Researcher: A lone tyrosine sits among aliphatic side chains at the site on our target, a DUF3297 family protein from Brevundimonas.

The target sequence is: MTDTLPDRLSVDPDSPFHDAEVLTRDIGVRFKGEEKTNVEEYCVSEGWVRLAVGKRVDRRGKALTVKLQGPVEPYFKQA

The starting antibody Fv is: VH: EVQLQQSGAELVRAGSSVKMSCKASGYTFSNKEINWVKQRPGQGLEWIGYIYADNGDTKYNEKFKGKTTLTVDKSSSTAYMQLRSLTSEDSAVYFCARLPWFSPLSLLQYWGQGTTLTVSS VL: DISMTQGTSSLSARLGDRVTISCRASQDVINRVNWYQQKPDGTVSLLIYYSKHLLSGVPSRFSGSGSGTDYSLTISTLEQEDIATYFCQQYLYDTQTFGGGTKLEIK

Backbone model:
């Protein structure tokens, strides 16, 4: 069991950055200091998040996202 | 710990309505959807719909449109499901659940303990 | 609407047997299939997501397979605690459909 969050994490099972062990823990992401509740992927070192556009998906069932540049702080949420 | 605590068993007359609750604790309620699932005795699971706690947006299984209304109260972290015009076919256990359908950065899933509804004639 | 059909509603097997439970979708669901276990006490939990990904903490004797319209859940070596009903579920778009379930019993 890891006690640190990875630099990059994706909920997309097809991504090489998908990590089921981490994703079964309650985590949050702050972007530019604000909690973002629709993050599908983040990268701390490159400074970006991918945010879901509602519950919309493409023809392959993948979430539609927009990518935003800025400071990213993932964290484990308290129980 | 994350919990979905459902209201107690209901015995109601056919033709009436019932409203059951699902109280969430241990996570941020306003950024998650709550799903509702029906299970008749000895039968399978049937998805009713979801409500997004943040803004109250809903999606219903077409079979349950007109039968059900989903609502949320963010201040109490509680989701509600109302069933109307009850018949014996509505007798079932009803679950509320966090399902892992592409929830933002989470594979967490939690099921409530179920609310048993018995509809008498 | 996308329907999910589990052709076997009840299945008996011996401890140690290899058990396979099938699920067929009415259209290609592009691996958007979850498998759930419902214990006799009513408790429901996720086992497999995205057709073949094992959730952390689920015993490795469980596996998922399939593509297109045909999906299956396999228990390589049946154990007593695996007595349960197993449901497949599609989640291709923003609607969801469960299969009718397969009740697994030890004979």
């Amino acid at each position: 069991m890891t006690d640190t969050l990875p630099d990059r994490l994706s909920v997309d099972p097809d991504s090489p950055f998908h990590d089921a062990e981490v994703l079964t823990r309650d985590i949050g992401v702050r972007f530019k200091g604000e909690e973002k509740t629709n993050v599908e992927e983040y990268c701390v070192s490159e400074g970006w998040v991918r945010l879901a556009v509602g519950k919309r998906v493409d023809r392959r069932g993948k979430a539609l996202t927009v990518k935003l540049q800025g400071p990213v702080e993932p964290y484990f949420k308290q129980a | 710990e994350v919990q979905l605590q459902q209201s107690g068993a209901e015995l109601v007359r056919a033709g009436s309505s019932v409203k059951m609750s699902c109280k969430a604790s241990g996570y941020t309620f306003s950024n998650k959807e709550i799903n509702w699932v029906k299970q008749r005795p000895g039968q399978g699971l049937e998805w009713i719909g979801y409500i997004y706690a943040d803004n109250g947006d809903t999606k219903y299984n077409e079979k349950f449109k007109g039968k059900t209304t989903l609502t949320v109260d963010k201040s109490s972290s509680t989701a509600y499901m109302q069933l109307r015009s009850l018949t014996s076919e509505d007798s079932a256990v009803y679950f509320c659940a966090r399902l892992p359908w592409f929830s933002p950065l989470s594979l967490l899933q939690y099921w409530g303990q179920g609310t048993t509804l018995t509809v008498s004639s | 609407d996308i329907s999910m059909t589990q052709g076997t509603s009840s299945l008996s097997a011996r401890l140690g047997d290899r058990v396979t439970i099938s699920c067929r979708a009415s259209q290609d669901v592009i691996n958007r299939v979850n498998w759930y276990q419902q214990k006799p006490d009513g408790t429901v939990s996720l086992l497999i997501y995205y057709s073949k990904h094992l959730l952390s903490g689920v015993p490795s004797r469980f596996s998922g397979s399939g593509s297109g319209t045909d999906y299956s859940l396999t228990i390589s070596t049946l154990e007593q605690e695996d007595i349960a009903t197993y449901f497949c579920q599609q989640y291709l778009y923003d609607t969801q459909t469960f299969g009718g379930g397969t009740k697994l019993e030890i004979k």

Modeller: All structures and outcomes here are computed, and none is measured. Numbering is sequential along each chain. I mark antibody residues as heavy or light; the others belong to the target.

Researcher: What does light R32->D do in CDR-L1?

Modeller: It makes binding less likely, by the model, so the start remains the working design. The arginine lies near the like charge of K62, but it hydrogen-bonds to the backbone of R60 and G61. Aspartate gives no reliable pose, perhaps because it cannot donate those bonds.

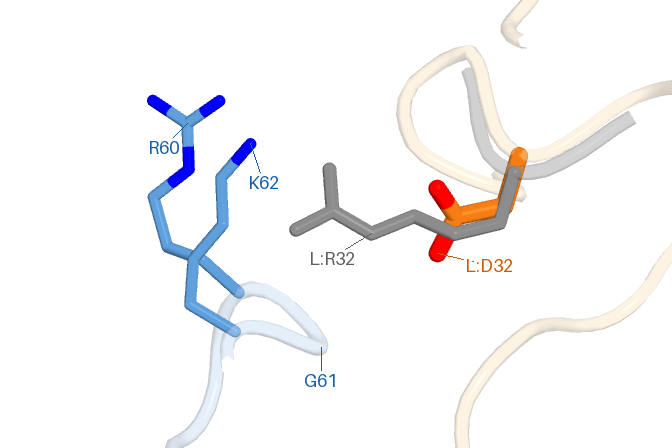
Light R32->D near R60, G61 and K62, with the old side chain gray, the new one orange and target residues blue. In every panel, a dashed line is a polar contact in that particular model; the text goes by what most predictions agree on, which may be fewer bonds.

Researcher: And heavy S103->F/L108->I, in CDR-H3?

Modeller: The predicted chance of binding is about the same, and neither is kept. Phenylalanine reaches E40, A52, K55 and A63, while isoleucine adds R25 to leucine's contacts with T24 and D26. Heavy P104 loses T37 and N38, which may offset the gains.

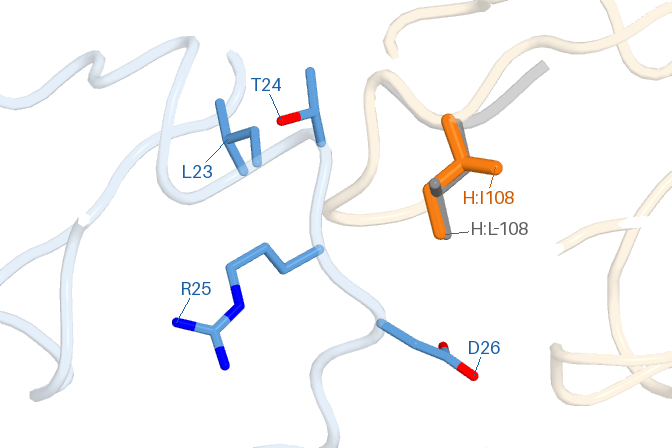
Heavy L108->I beside L23, T24, R25 and D26.

Researcher: What about heavy N31->S/light Y93->W?

Modeller: The model finds this design less likely to bind, so it is dropped. The CDR-H1 asparagine rests against T37, and the CDR-L3 tyrosine against V57. Without a dependable pose for the variant, I cannot blame either mutation.

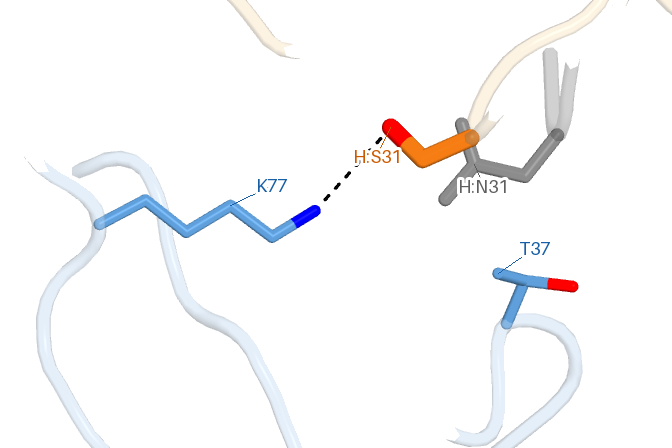
Heavy N31->S with T37 and K77.

Researcher: Suppose we shorten a CDR-H3 side chain with heavy L105->V?

Modeller: Binding becomes less likely in the prediction, and leucine stays. It nestles against a largely hydrophobic patch including L9, L23, I27, V39 and that tyrosine, Y42, and shares a backbone hydrogen bond with V39. The valine design cannot be placed with confidence; its shorter, beta-branched side chain may fill the patch poorly.

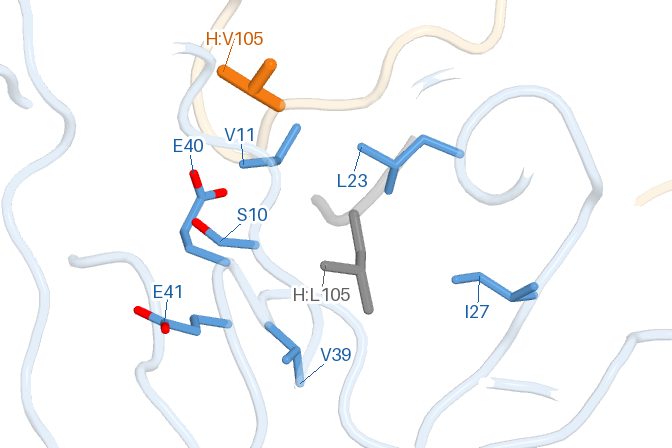
Heavy L105->V laid onto the earlier pose, near L23, I27, V39 and E40.

Researcher: How does heavy E33->W fare in CDR-H1?

Modeller: It is less likely to bind, by the model, and is set aside. Glutamate forms a salt bridge with K55 that a bulky, neutral tryptophan cannot make. That is a plausible cause, though the new pose is uncertain.

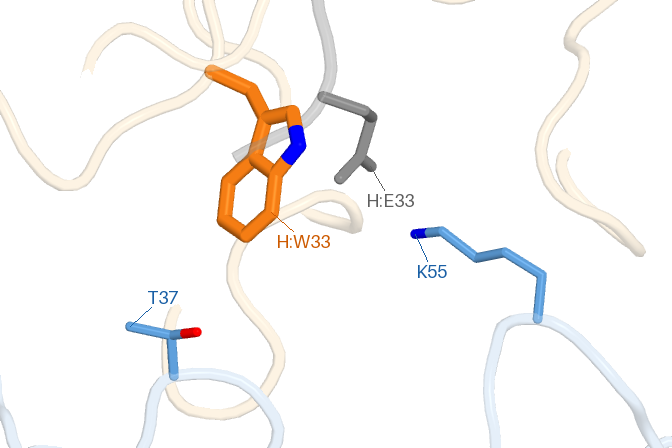
Heavy E33->W with T37 and K55.

Researcher: What happens with light I30->L/R32->N?

Modeller: The model rates binding more likely, and this becomes the working design. Leucine extends the contact with R60 to G61, and light D94 now meets K55. Asparagine keeps a hydrogen bond to the G61 backbone without putting a positive charge beside K62. A neutral donor may suit this loop better than arginine or aspartate, but the credit belongs to the pair.

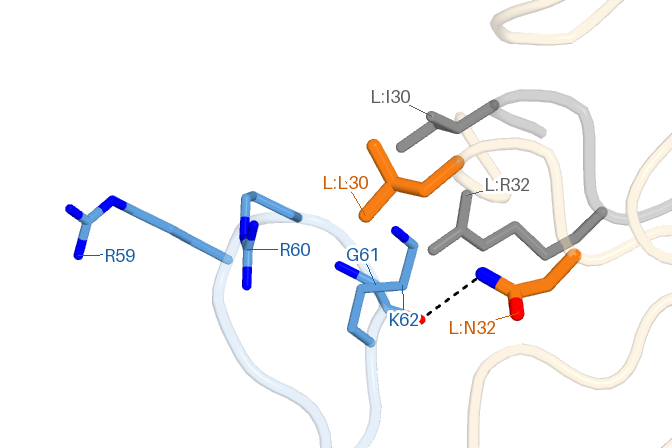
Light I30->L/R32->N beside R59, R60, G61 and K62.

Researcher: And light L55->Q, in CDR-L2?

Modeller: This design is predicted to be more likely to bind, so glutamine is carried forward. Both side chains only graze T24. Elsewhere, heavy T28 gains hydrogen bonds to D26 and light Y50 loses its bond to D14. The local contacts do not explain the gain.

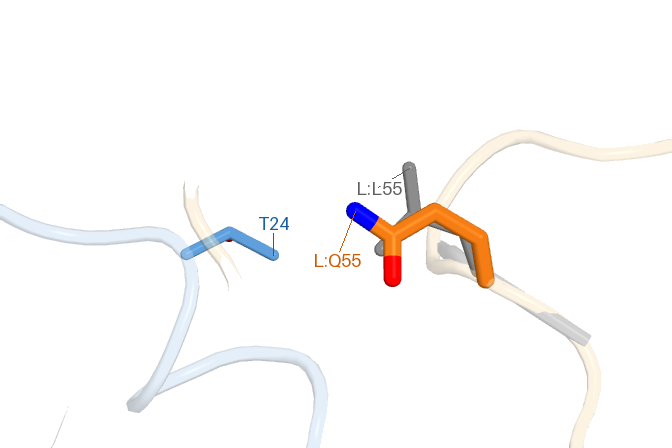
Light L55->Q beside T24.

Researcher: What comes of heavy F102->M/L105->R?

Modeller: Binding is far more likely, by the model, and both join the working design. The pose shifts and CDR-H3 rearranges its contacts. Heavy F102 lies against V57 and A63, whereas methionine takes over the patch from heavy L105, touching L9, V11, L23, I27, V39 and Y42. The new arginine hydrogen-bonds to the G61 backbone. D26 trades its bonds to heavy T28 for a salt bridge with heavy R98 and a backbone hydrogen bond from heavy W101. Flexible methionine may fit the patch well, although neither mutation is tested alone.

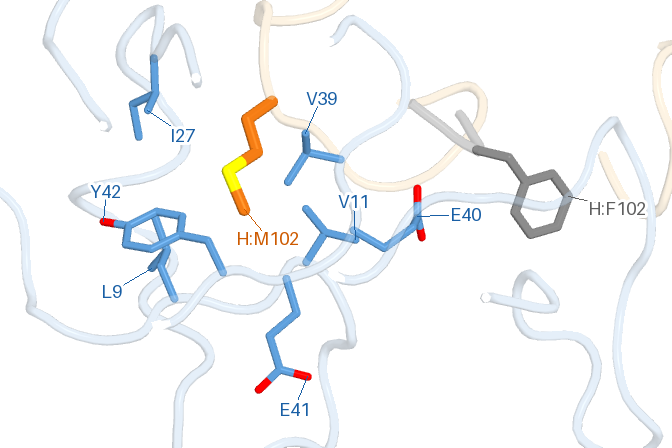
Heavy F102->M, with the old binder laid onto the new pose, near L9, V11, I27, V39 and Y42.

Researcher: How about heavy S103->I/light Y50->I?

Modeller: The model makes it far less likely to bind, and both are discarded. Heavy position 103 hardly engages the target either way. Light Y50 touches P13 and K62 and hydrogen-bonds to the R60 backbone, while isoleucine retains only P13. D26 also loses its bonds to heavy R98 and W101, and renewed bonds to heavy T28 apparently do not compensate.

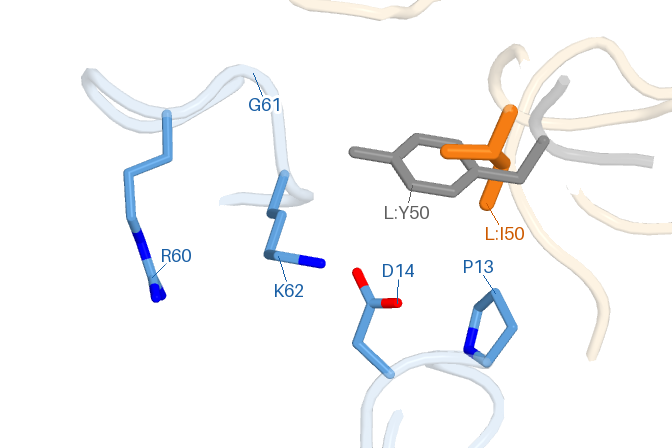
Light Y50->I with P13, D14, R60 and K62.

Researcher: And larger aromatics, heavy L99->Y/light Y49->W?

Modeller: Predicted binding is far less likely, so the working design stands. The new CDR-H3 tyrosine hydrogen-bonds to K55. However, tryptophan at the light framework position loses the P13 contact and the hydrogen bond to H18, and heavy Q109 and Y110 let go of the T24 backbone. Those losses may outweigh the additions.

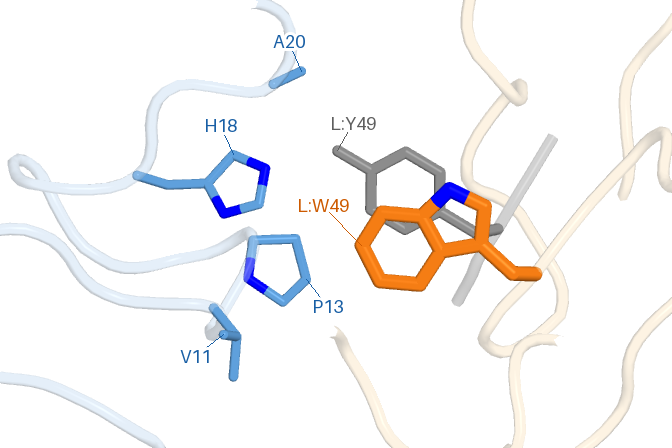
Light Y49->W among V11, P13, H18 and A20.

Researcher: What does heavy S103->N/light D94->E give?

Modeller: A design less likely to bind, by the model, which is not kept. Asparagine only brushes V11 and E40, as serine does, and either acid touches K55. Heavy R105 loses its hydrogen bond to G61, but other contacts appear, leaving the cause unclear.

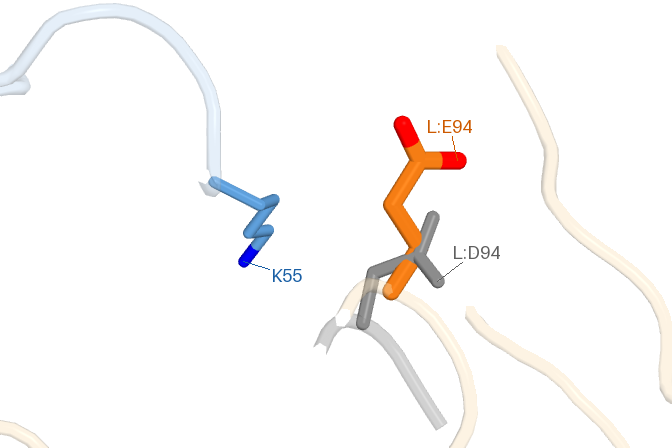
Light D94->E beside K55.

Researcher: What about heavy Y27->E/R105->Q?

Modeller: The modelled likelihood of binding holds level, and neither is adopted. In CDR-H1, glutamate exchanges tyrosine's K77 contact for a hydrogen bond to the Q78 backbone. Glutamine gives up arginine's bond to G61 and only skims the target, suggesting that this bond is dispensable, at least in this pairing.

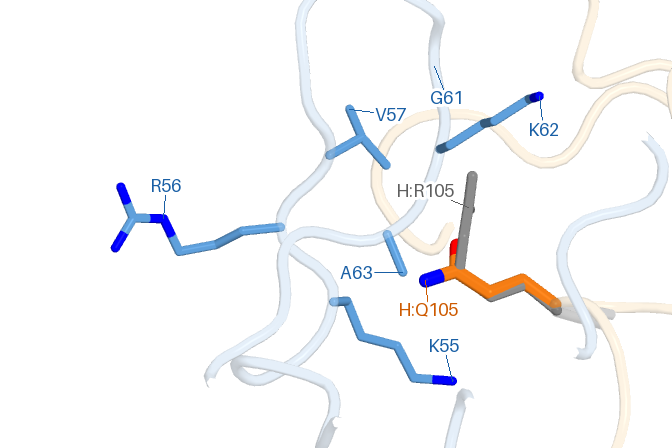
Heavy R105->Q near K55, V57, G61 and A63.

Researcher: And heavy M102->F/R105->G?

Modeller: This one is far less likely to bind, the model says, and is rejected. Phenylalanine touches the same patch as methionine, plus E40, while glycine has no lasting contact. The rigid ring may fit less well, or glycine may loosen the loop; the pair cannot tell us which.

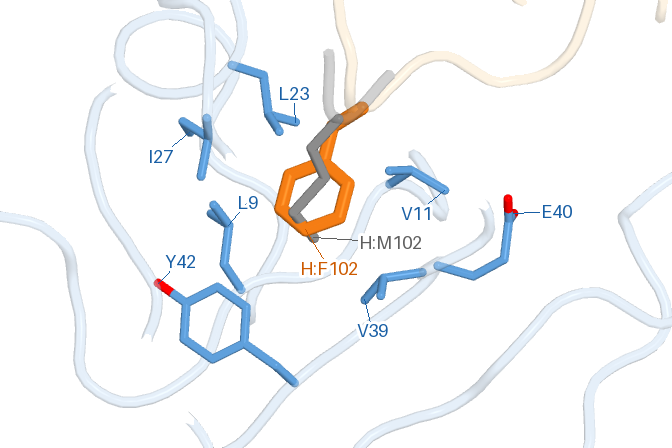
Heavy M102->F among L9, V11, L23, I27, V39 and Y42.

Researcher: What if heavy Y27->F removes just a hydroxyl?

Modeller: Binding is about as likely as before in the model, so tyrosine stays. Phenylalanine loses the K77 contact and finds no stable replacement, which suggests that contact contributes little.

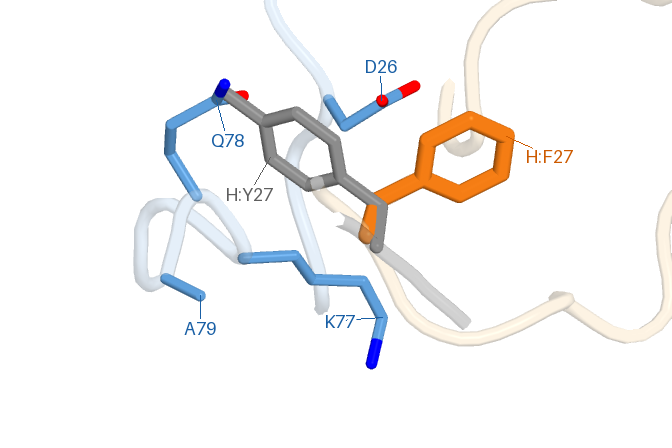
Heavy Y27->F near D26, K77, Q78 and A79.

Researcher: How does light H53->R do in CDR-L2?

Modeller: The predicted odds of binding are essentially unchanged, and histidine is retained. Both residues lie against P13, but arginine hydrogen-bonds to its backbone instead of to D14. Light Y50 switches its bond from R60 to D14, so the exchanges may balance.

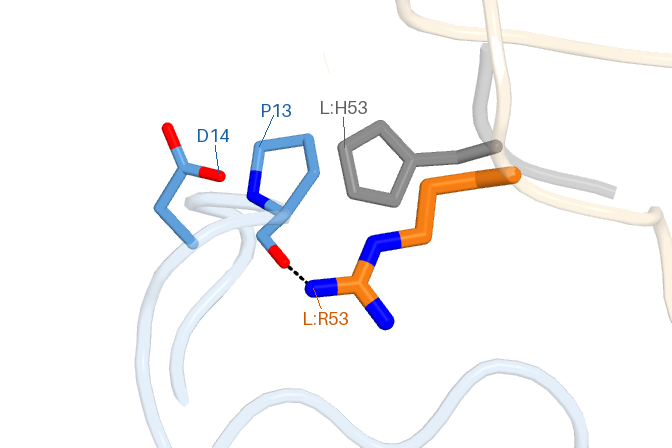
Light H53->R with P13 and D14.

Researcher: And heavy Y27->R/T28->G?

Modeller: By the model it is neither more nor less likely to bind, and the working design stays. Arginine keeps the K77 contact and adds a salt bridge to D26, while neither threonine nor glycine holds the target. D26 already pairs with heavy R98, so another positive partner may add little.

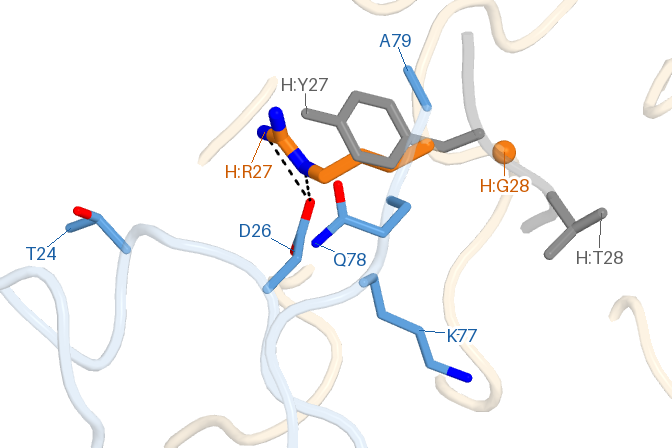
Heavy Y27->R/T28->G near T24, D26, K77 and Q78.

Researcher: What about restoring starting residues with heavy M102->F/light N32->R?

Modeller: Binding comes out far less likely in the prediction, so neither returns. Phenylalanine covers the hydrophobic patch, and arginine bonds to the R60 and G61 backbone but again approaches the positive K62. Heavy W101 loses its packing against D26, and heavy P104 against V11. Ring shape, charge repulsion or both could be responsible.

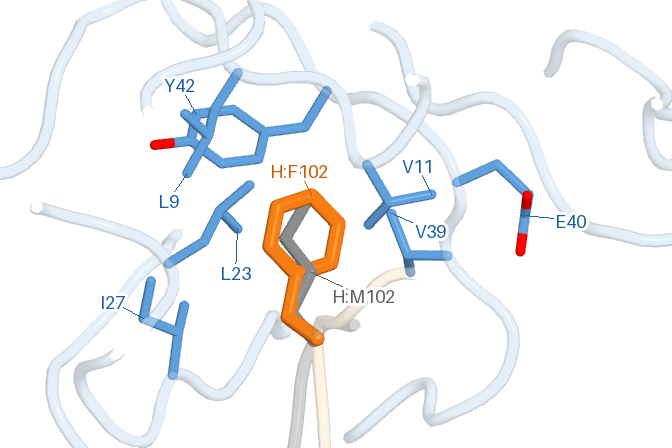
Heavy M102->F with L9, V11, L23, I27, V39, E40 and Y42.

Researcher: And heavy R105->Y/light Y50->L?

Modeller: The model judges it far less likely to bind, and it is dropped. The new tyrosine rests on P13 instead of bonding to G61. Leucine still touches P13 and K62 but has no hydroxyl for the R60 backbone. The pose shifts, and heavy R98 and W101 release D26, so lost polar contacts are a likely explanation.

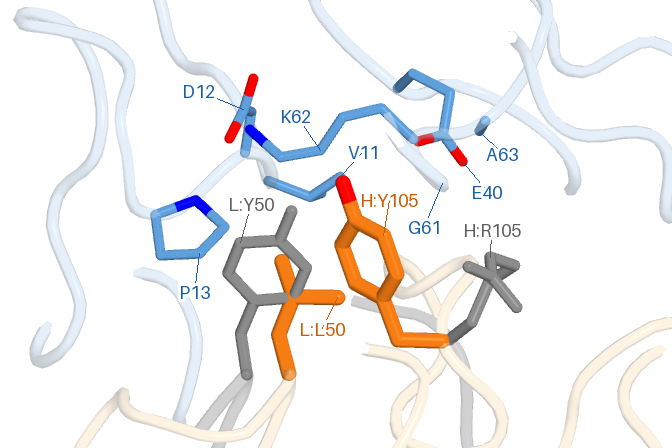
Heavy R105->Y/light Y50->L near P13, G61, K62 and A63.

Researcher: Which design is best overall?

Modeller: The one carrying heavy F102->M/L105->R and light I30->L/R32->N/L55->Q. By the model it is far more likely to bind than the start, and its interface is predicted with confidence.

Its sequence is: VH: EVQLQQSGAELVRAGSSVKMSCKASGYTFSNKEINWVKQRPGQGLEWIGYIYADNGDTKYNEKFKGKTTLTVDKSSSTAYMQLRSLTSEDSAVYFCARLPWMSPRSLLQYWGQGTTLTVSS VL: DISMTQGTSSLSARLGDRVTISCRASQDVLNNVNWYQQKPDGTVSLLIYYSKHLQSGVPSRFSGSGSGTDYSLTISTLEQEDIATYFCQQYLYDTQTFGGGTKLEIK

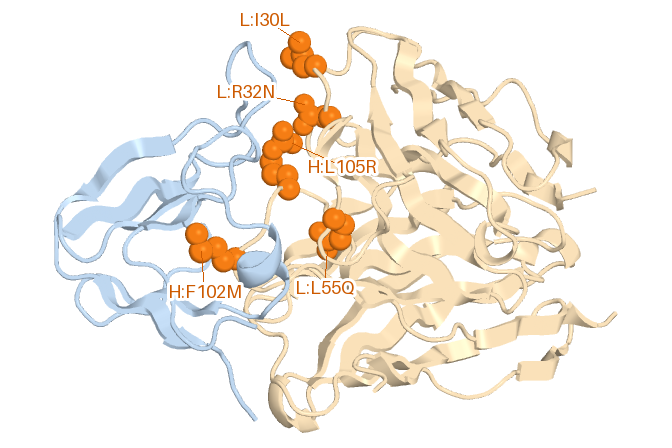
The final complex, with the target pale blue, the binder pale orange and side chains that differ from the start as orange spheres.

Researcher: So what does this target want from a binder?

Modeller: The predictions favor a flexible hydrophobic side chain, here heavy M102, on the patch formed by L9, V11, L23, I27, V39 and Y42. Beside it, they favor a positive heavy R98 and the backbone of heavy W101 engaging D26, with heavy Q109 and Y110 donating hydrogen bonds to the T24 backbone. Tyrosines at light 49 and 50 combine packing against P13 with hydrogen bonds to H18 and R60. The basic loop around G61 appears to suit an aliphatic light L30 and a neutral donor at light 32. Glutamine is favored at light 55, for unclear reasons.

Heavy 27 and light 53 tolerate the changes tried, and heavy 105 seems to accept arginine or glutamine. The predictions argue against aspartate at light 32 and, in the starting pose, valine at heavy 105 or tryptophan at heavy 33. Paired mutations also caution against phenylalanine at heavy 102 and against replacing the tyrosines at light 49 and 50. Extra contacts alone do not make predicted binding more likely.